A phenylalanine sits amid the binding site on this target, a glycosyltransferase family 4 protein from Paenibacillus, with a glutamate one helical turn away and a largely nonpolar helix face nearby.

Target sequence: MGTDVSRPPDKKVIICPARLSFVKGIDVLISALGILKSMRQQDWVCWIVGDGDKREELWNQTQALALQNDVVFFGERHDIPALLLQSDIFVHSCIQDNQPFSVMEAQFAGLPACVSNAGGLPEMVEHGVTGLVSPVKDPLTLAQHLNTLLGNDEYRRMLGQNAARWGQQHWSLDQMISRLLNEYARVASGT

Starting minibinder, 65 residues in three helices: PPLPLTEKEAIALSKKVARLMKKMMKKGSSEEEIIEAVRKILKKRFGDDEENYFIFLFLYVRYLL

In silico complex, binder last:
């Protein structure tokens, strides 16, 4: 699997693949990254992968927090699995979600997930075992979780390995194919 | 880590699976029928190693749907 994106040397990658809509809470992530920047040296970069009606607002927030060199807005990409495999930490800071396909992809890629406690996310991510779970709209706790994973390579890798095992134990082949079919049906119906 | 396939082989197999899924959906096949057809292709290529099924579907087929 190839991609035209290269990870920066000597930096860890935090990845957030999501539509840039209100419910995905990317503003909470950007606020958390602002806090994180004050907590540690700049040994990380954040890849925001997606597009949506909040893109301009989120970019303005990024600039207001002086994060324009720390956060990359990729726009819509079709090579998400390849980007995940180059990443170190997955983030899903949504306000509302069920069981998002992106968290499943992160588990299969072996990434520890920093997620909110919205909806079905606590059913997919066990705090301290397969990832870290923060309250909805809590950028301070999210920043603390990111700082913890950035500062402890062994712990970060352990959570990622646990996440991969959890995903392999909890997702069936039938469920994965079914979700792919539903995604195709949605795209093929248009609009 | 990648599957026991070259990249060219993985792309070719991905196109085959994606085309089958699209064709069966257009014909009105049930979800169960489509899942079984995909499973047969994956079993023929990877045997009973279902981890390779997940890796293949995750890394390759999604791009083509």
């Amino acid at each position: 699997m190839g991609t035209d994106v290269s990870r920066p040397p000597d930096k860890k990658v935090i990845i957030c693949p999501a539509r840039l809509s209100f419910v995905k809470g990317i503003d909470v992530l950007i606020s958390a990254l602002g806090i994180l920047k004050s907590m540690r040296q700049q040994d990380w970069v954040c890849w925001i992968v997606g597009d949506g009606d909040k893109r301009e607002e989120l970019w303005n927030q990024t600039q207001a927090l002086a994060l324009q060199n720390d956060v990359v807005f990729f726009g819509e990409r079709h090579d998400i699995p390849a980007l995940l495999l180059q990443s170190d930490i997955f983030v899903h800071s949504c306000i509302q979600d069920n069981q998002p396909f992106s968290v499943m992809e992160a588990q299969f890629a072996g990434l520890p997930a920093c997620v909110s406690n919205a909806g079905g996310l606590p059913e997919m991510v066990e705090h301290g075992v397969t990832g870290l779970v923060s309250p909805v709209k809590d950028p301070l706790t999210l920043a603390q979780h990111l700082n913890t994973l950035l500062g402890n390579d062994e712990y970060r890798r352990m959570l990622g390995q646990n996440a991969a095992r959890w995903g392999q134990q909890h997702w069936s082949l039938d469920q994965m194919i079914s979700r792919l079919l539903n995604e195709y049906a949605r795209v093929a119906s248009g609009t | 880590p990648p599957l026991p396939l070259t990249e060219k082989e993985a792309i070719a197999l991905s196109k085959k699976v994606a085309r089958l899924m699209k064709k069966m959906m257009k014909k009105g096949s049930s979800e169960e029928e489509i899942i079984e057809a995909v499973r047969k292709i994956l079993k023929k290529r990877f045997g009973d190693d279902e981890e390779n099924y997940f890796i293949f579907l995750f890394l390759y087929v999604r791009y083509l749907l």

That phenylalanine is the target's F108, the glutamate is E105, and the helix face runs from L173 to A185. All structures and binding outcomes here are computer predictions, not measurements. Each step makes mutations in the baseline, the best binder so far, and is compared with it.

Step 1. What does F to H at position 58 do? In the binder's third helix, F58 rests against the target's P81, L84, E105, F108 and A109.

Result: The variant is predicted to bind more weakly and is dropped. It cannot be placed reliably on the target, so its contacts are unknown. Histidine may be too polar for these mostly nonpolar surroundings.

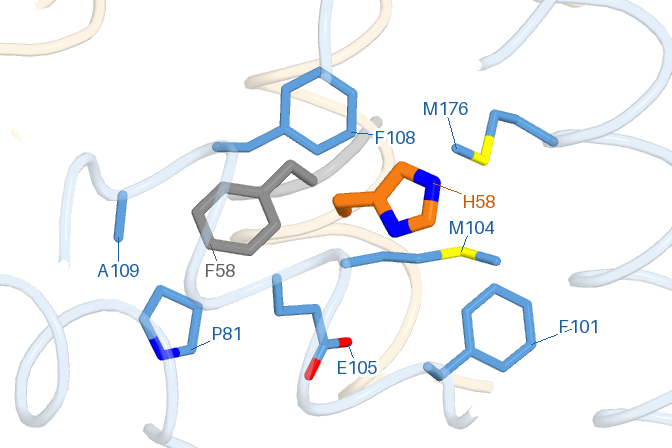
F to H at position 58, with the old side chain gray, the new one orange and target residues, including P81, E105 and F108, blue. Only one of the repeated predictions is pictured each time, with dashes for its possible hydrogen bonds; the text goes by what most predictions agree on, which may be fewer bonds.

Step 2. What about F to M at position 58, replacing the same ring beside the target's P81 and F108?

Result: This design comes out ahead in the prediction and becomes the baseline. M58 touches the target's M176, which the binder's F54 and L57 let go, and the binder's Y63 reaches the target's E105. Methionine is more flexible than phenylalanine and less polar than histidine, which may help the helix settle.

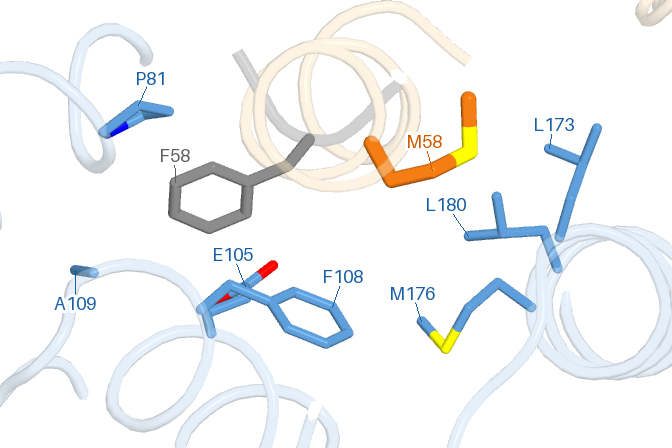
F to M at position 58, near the target's F108, M176 and L180.

Step 3. What follows from P to S at position 1 with L to F at position 59? The binder's P1 has no lasting contact, while L59 now lies against the target's P81, E105 and F108.

Result: The pair is predicted to bind much more tightly, and both mutations are kept. F59 meets the target's M104, E105, F108 and M176, and S1 grazes L85. The binder shifts, bringing its P2 onto the target's L85 and its E51 into a hydrogen bond with the L173 backbone. The larger ring plausibly fills the space by F108 better, though neither mutation is tested alone.

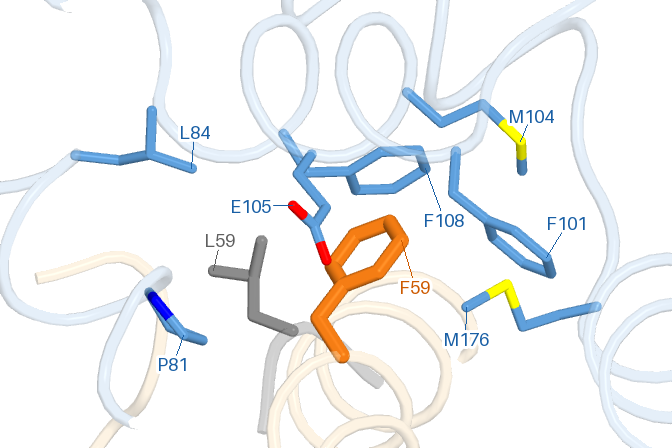
L to F at position 59, among the target's M104, E105, F108 and M176.

Step 4. How do K to P at position 22 and I to V at position 35 fare? K22, in the binder's first helix, touches the target's Y184, and I35, in the second, touches D174 and I177.

Result: The design falls far behind in the prediction and is discarded. Both new residues retain those partners, and V35 adds the target's L173, but the binder moves and its E51 loses the backbone hydrogen bond. Proline tends to disrupt helices, making it a likely culprit, although valine may contribute.

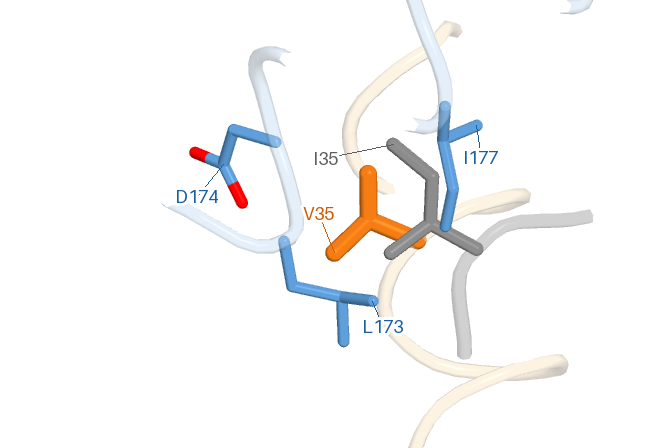
I to V at position 35, beside the target's L173, D174 and I177.

Step 5. What happens with M to K at position 21 and N to Q at position 52? From the first helix, M21 leans on the target's L181, while N52, in the third, contacts F108 and Q168.

Result: Predicted binding is much weaker, so the baseline stands. No dependable arrangement of the complex emerges. Pressing a charge against leucine could be costly, but that cannot be separated from the effect of lengthening residue 52.

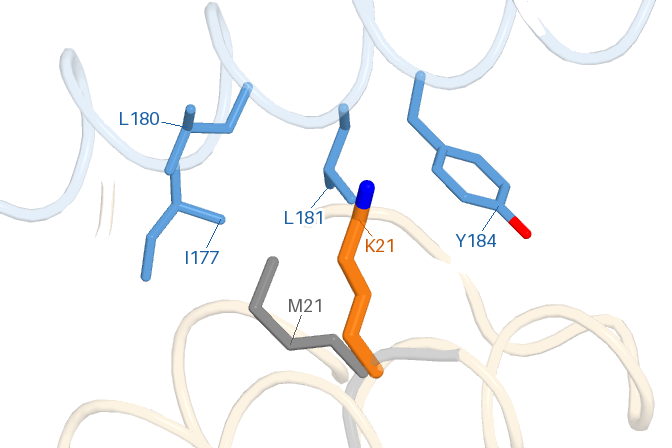
M to K at position 21, overlaid on the earlier design's pose near the target's I177, L181 and Y184.

Step 6. What comes of F to Q at position 54 with L to E at position 64? Both lie in the third helix, where F54 now touches the target's L173 and L64 has no regular partner.

Result: The variant is predicted to bind more tightly and is the new baseline. Q54 lies against the target's F108, Q168 and M176 and hydrogen bonds to the backbones of Q168 and W171. As the binder shifts, its E51 moves from L173 to Q168, and its Y53 and L57 meet L173. E64 makes no persistent contact, so glutamine's hydrogen bonds are the likelier explanation, though this is unproven.

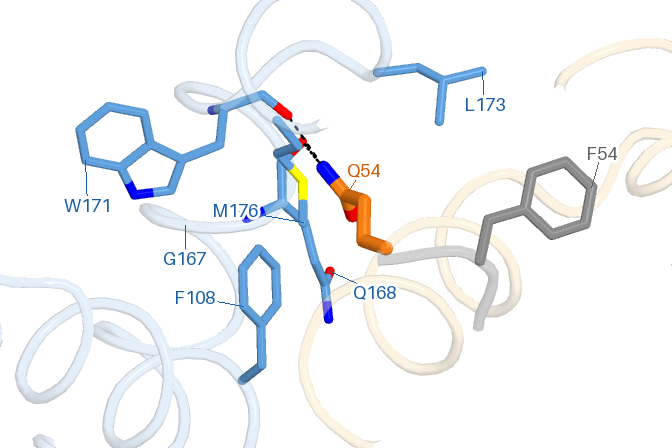
F to Q at position 54, with the target's F108, Q168, W171 and M176.

Step 7. What is the effect of M to A at position 25 with F to R at position 56? M25, in the first helix, covers the target's L181, Y184 and A185, while F56, in the third, has no stable contact.

Result: The pair comes out behind in the prediction and is set aside. A25 retains only Y184, R56 reaches the target's F108, and the binder changes position. Either the lost nonpolar bulk or the arginine could be responsible.

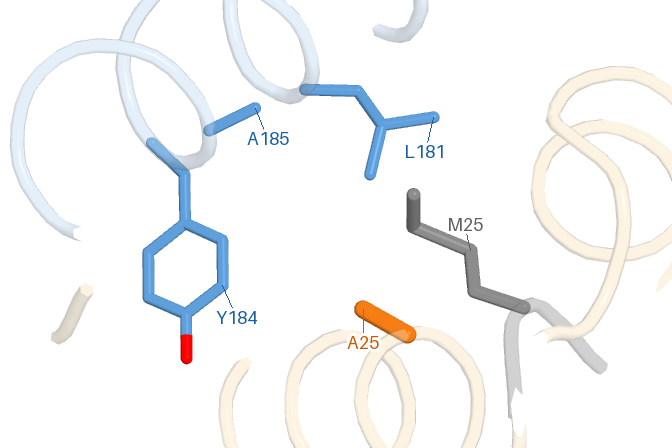
M to A at position 25, facing the target's L181, Y184 and A185.

Step 8. What if A to E at position 12, in the first helix, accompanies F to R at position 56? Neither original residue consistently touches the target.

Result: This variant is predicted to bind more weakly and is not kept. E12 stays clear of the target, while R56 hydrogen bonds to the backbone of its F108. The binder's E7, E51 and Y53 lose their packing against the target's M1, Q168 and L173, respectively. The same losses occur in step 7, which points toward the shared arginine.

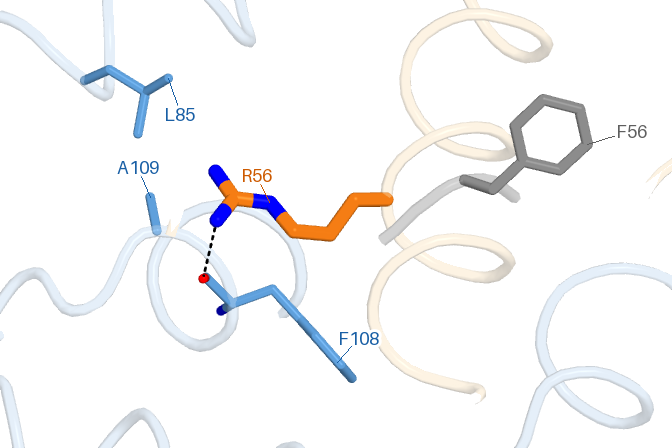
F to R at position 56, near the target's L85, F108 and A109.

Step 9. How about R to K at position 39 with E to N at position 50? In the second helix, R39 touches the target's L173 and forms a salt bridge with D174. E50, in the third, has no lasting partner.

Result: The prediction is about level, and the baseline stays. K39 preserves the salt bridge and touches the target's I177, N50 brushes Q168 and L173, and the binder's E36 comes near the like-charged D174. Either positive side chain seems able to serve here.

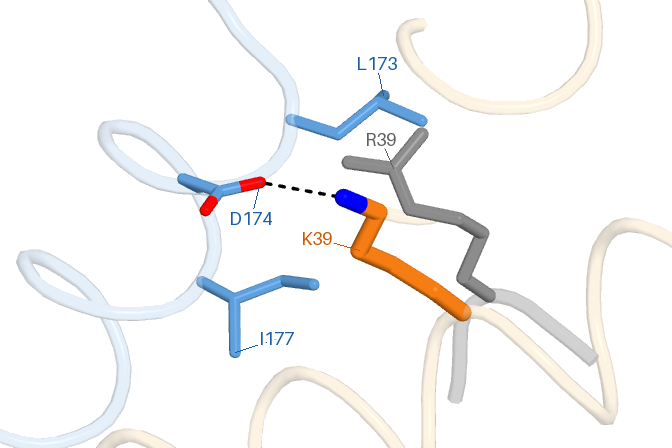
R to K at position 39, beside the target's L173, D174 and I177.

Step 10. What does K to I at position 22 do, where the binder's lysine lies against the target's Y184?

Result: Predicted binding hardly changes, and lysine is retained. I22 also touches Y184, suggesting that this contact depends on side-chain carbons more than on charge.

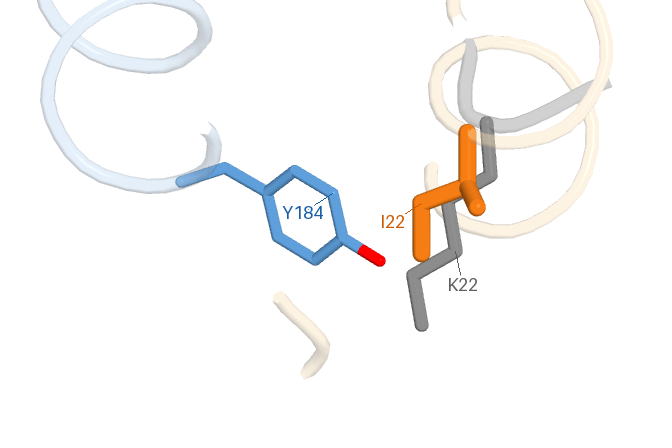
K to I at position 22, next to the target's Y184.

Step 11. How does K to R at position 16 fare? This first-helix lysine has no regular contact with the target.

Result: The two designs are roughly tied in the prediction, so the baseline holds. R16 finds no partner either, and it preserves the charge, which probably explains the tie.

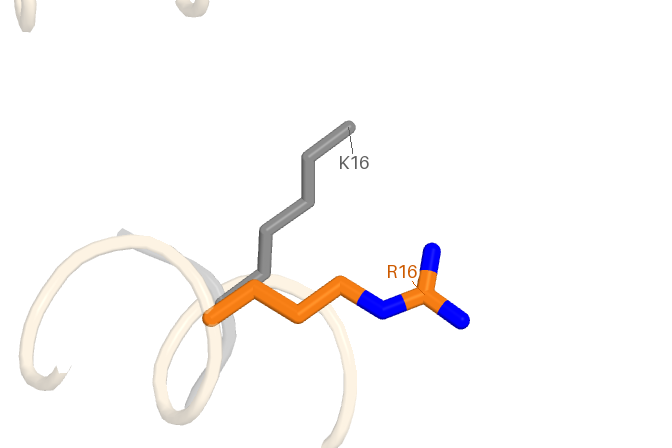
K to R at position 16, with no target residue close enough to draw.

Step 12. What follows from A to E at position 12 with E to K at position 32? These residues, in the first and second helices, do not steadily engage the target.

Result: The variant is predicted to bind about as tightly, and neither mutation is adopted. The new side chains also stay off the target, so their charges appear to matter little.

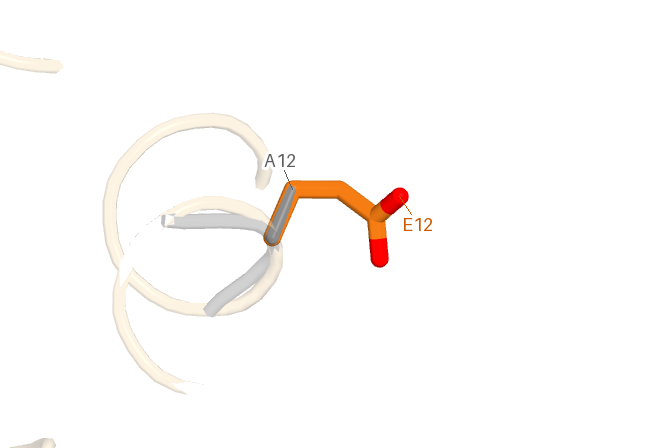
A to E at position 12, with no target residue near enough to show.

Step 13. What does F to R at position 56 do alone? In the baseline, F56 lacks a consistent target partner.

Result: It comes out behind in the prediction, and phenylalanine stays. R56 again hydrogen bonds to the target's F108 backbone, and the binder shifts, with the same losses at its E7, E51 and Y53. Its E51 returns to the target's L173 and its N52 meets Q168, but the rearrangement apparently costs more than it gains. Arginine could therefore account for steps 7 and 8, leaving the effect of A25 unresolved.

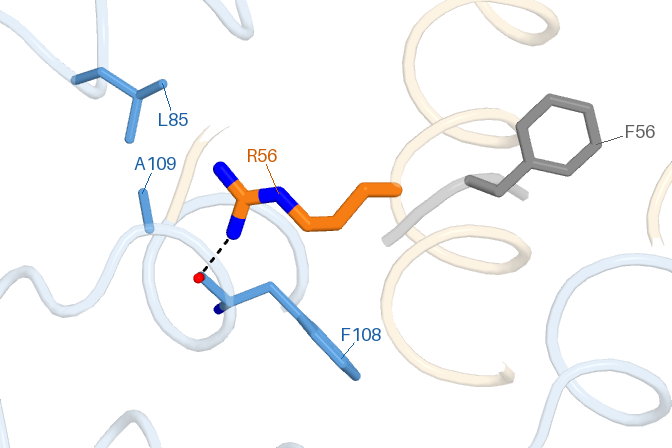
F to R at position 56, with the target's L85, F108 and A109.

Step 14. What about N to T at position 52? In the current baseline, this third-helix asparagine no longer holds a contact with the target.

Result: The prediction is essentially unchanged, and N52 remains. T52 is equally unengaged, so the position seems tolerant in this arrangement.

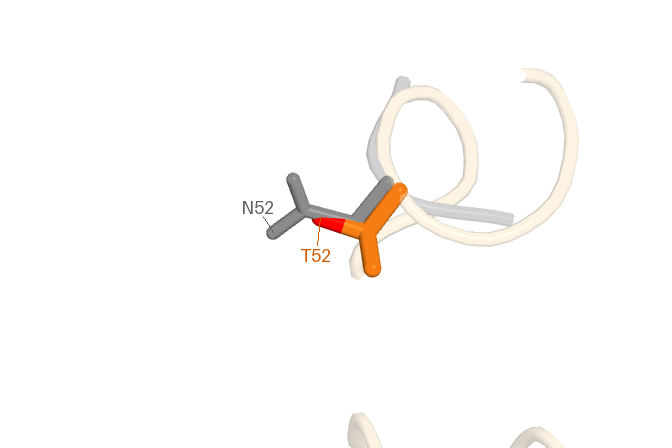
N to T at position 52, with no target residue within drawing range.

Step 15. What happens when R to K at position 39 joins F to R at position 56? R39 touches the target's L173 and pairs with D174, while F56 has no steady partner.

Result: The combination is predicted to bind more weakly and is dropped. K39 keeps both contacts, and R56 bonds to the target's F108 backbone. The binder shifts, and its E7 leaves the target's M1 and approaches the negatively charged D79. Given step 13, R56 is the probable cause.

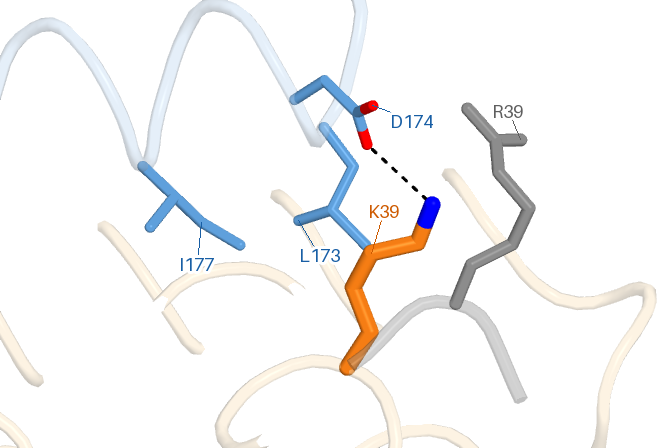
R to K at position 39, near the target's L173, D174 and I177.

Step 16. How do I to L at position 35 and L to I at position 42 fare? In the second helix, I35 contacts the target's D174 and I177, and L42 contacts L173.

Result: The design comes out far behind in the prediction, and the baseline is kept. Both positions retain their partners, while the binder's L57 loses the target's L173. The contacts do little to explain so large a drop. Altered side-chain branching may disturb the packing at either position.

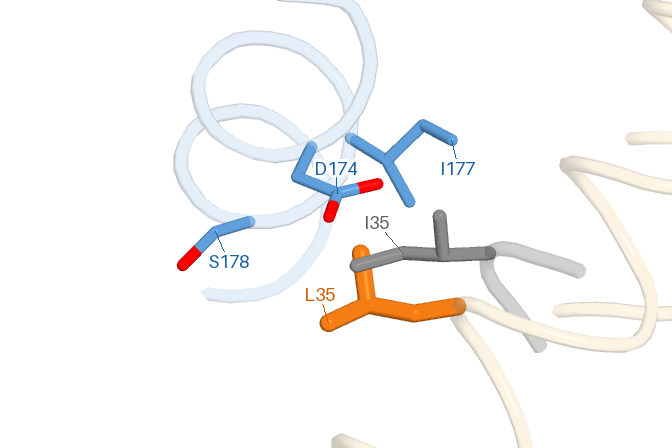
I to L at position 35, beside the target's D174, I177 and S178.

The best design overall is the baseline from step 6, which is predicted to bind much more tightly than the start. It carries P to S at position 1, F to Q at position 54, F to M at position 58, L to F at position 59 and L to E at position 64.

Final sequence: SPLPLTEKEAIALSKKVARLMKKMMKKGSSEEEIIEAVRKILKKRFGDDEENYQIFLMFYVRYEL

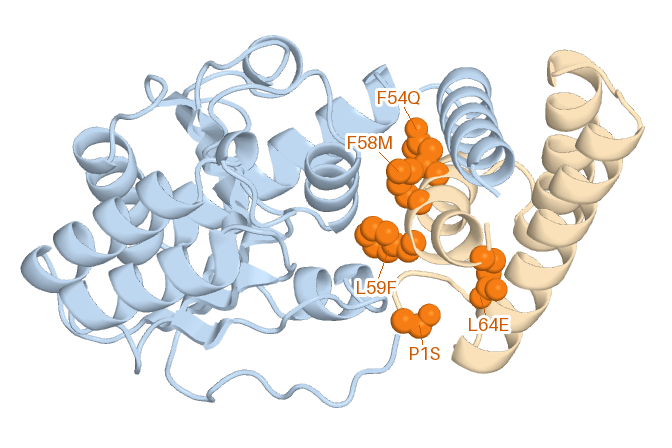
The whole final complex, with the target pale blue, the binder pale orange and side chains that differ from the start as orange spheres.

What does this target want from a binder? Around the target's F108, the predictions favor a third helix with flexible, nonpolar methionine at position 58, an aromatic ring at 59 and an amide at 54 that can bond to the target's backbone. Only the methionine's benefit is isolated. Nearby, the binder's R62 and Y63, never varied, make polar contacts with the target's E105.

Along the target helix from L173 to A185, the favored design places nonpolar M21, M25, I34, I35, V38, L42 and L57, with a positive charge at position 39 opposite the target's D174. The swaps tried at binder positions 12, 16, 32 and 50 appear to matter little.

The predictions disfavor histidine at 58 and arginine at 56, even though the arginine can add a hydrogen bond. They strongly disfavor P22 with V35, K21 with Q52, and L35 with I42. Those pairs suggest keeping proline out of the first helix, keeping lysine off the target's L181, and preserving side-chain shape in the second helix.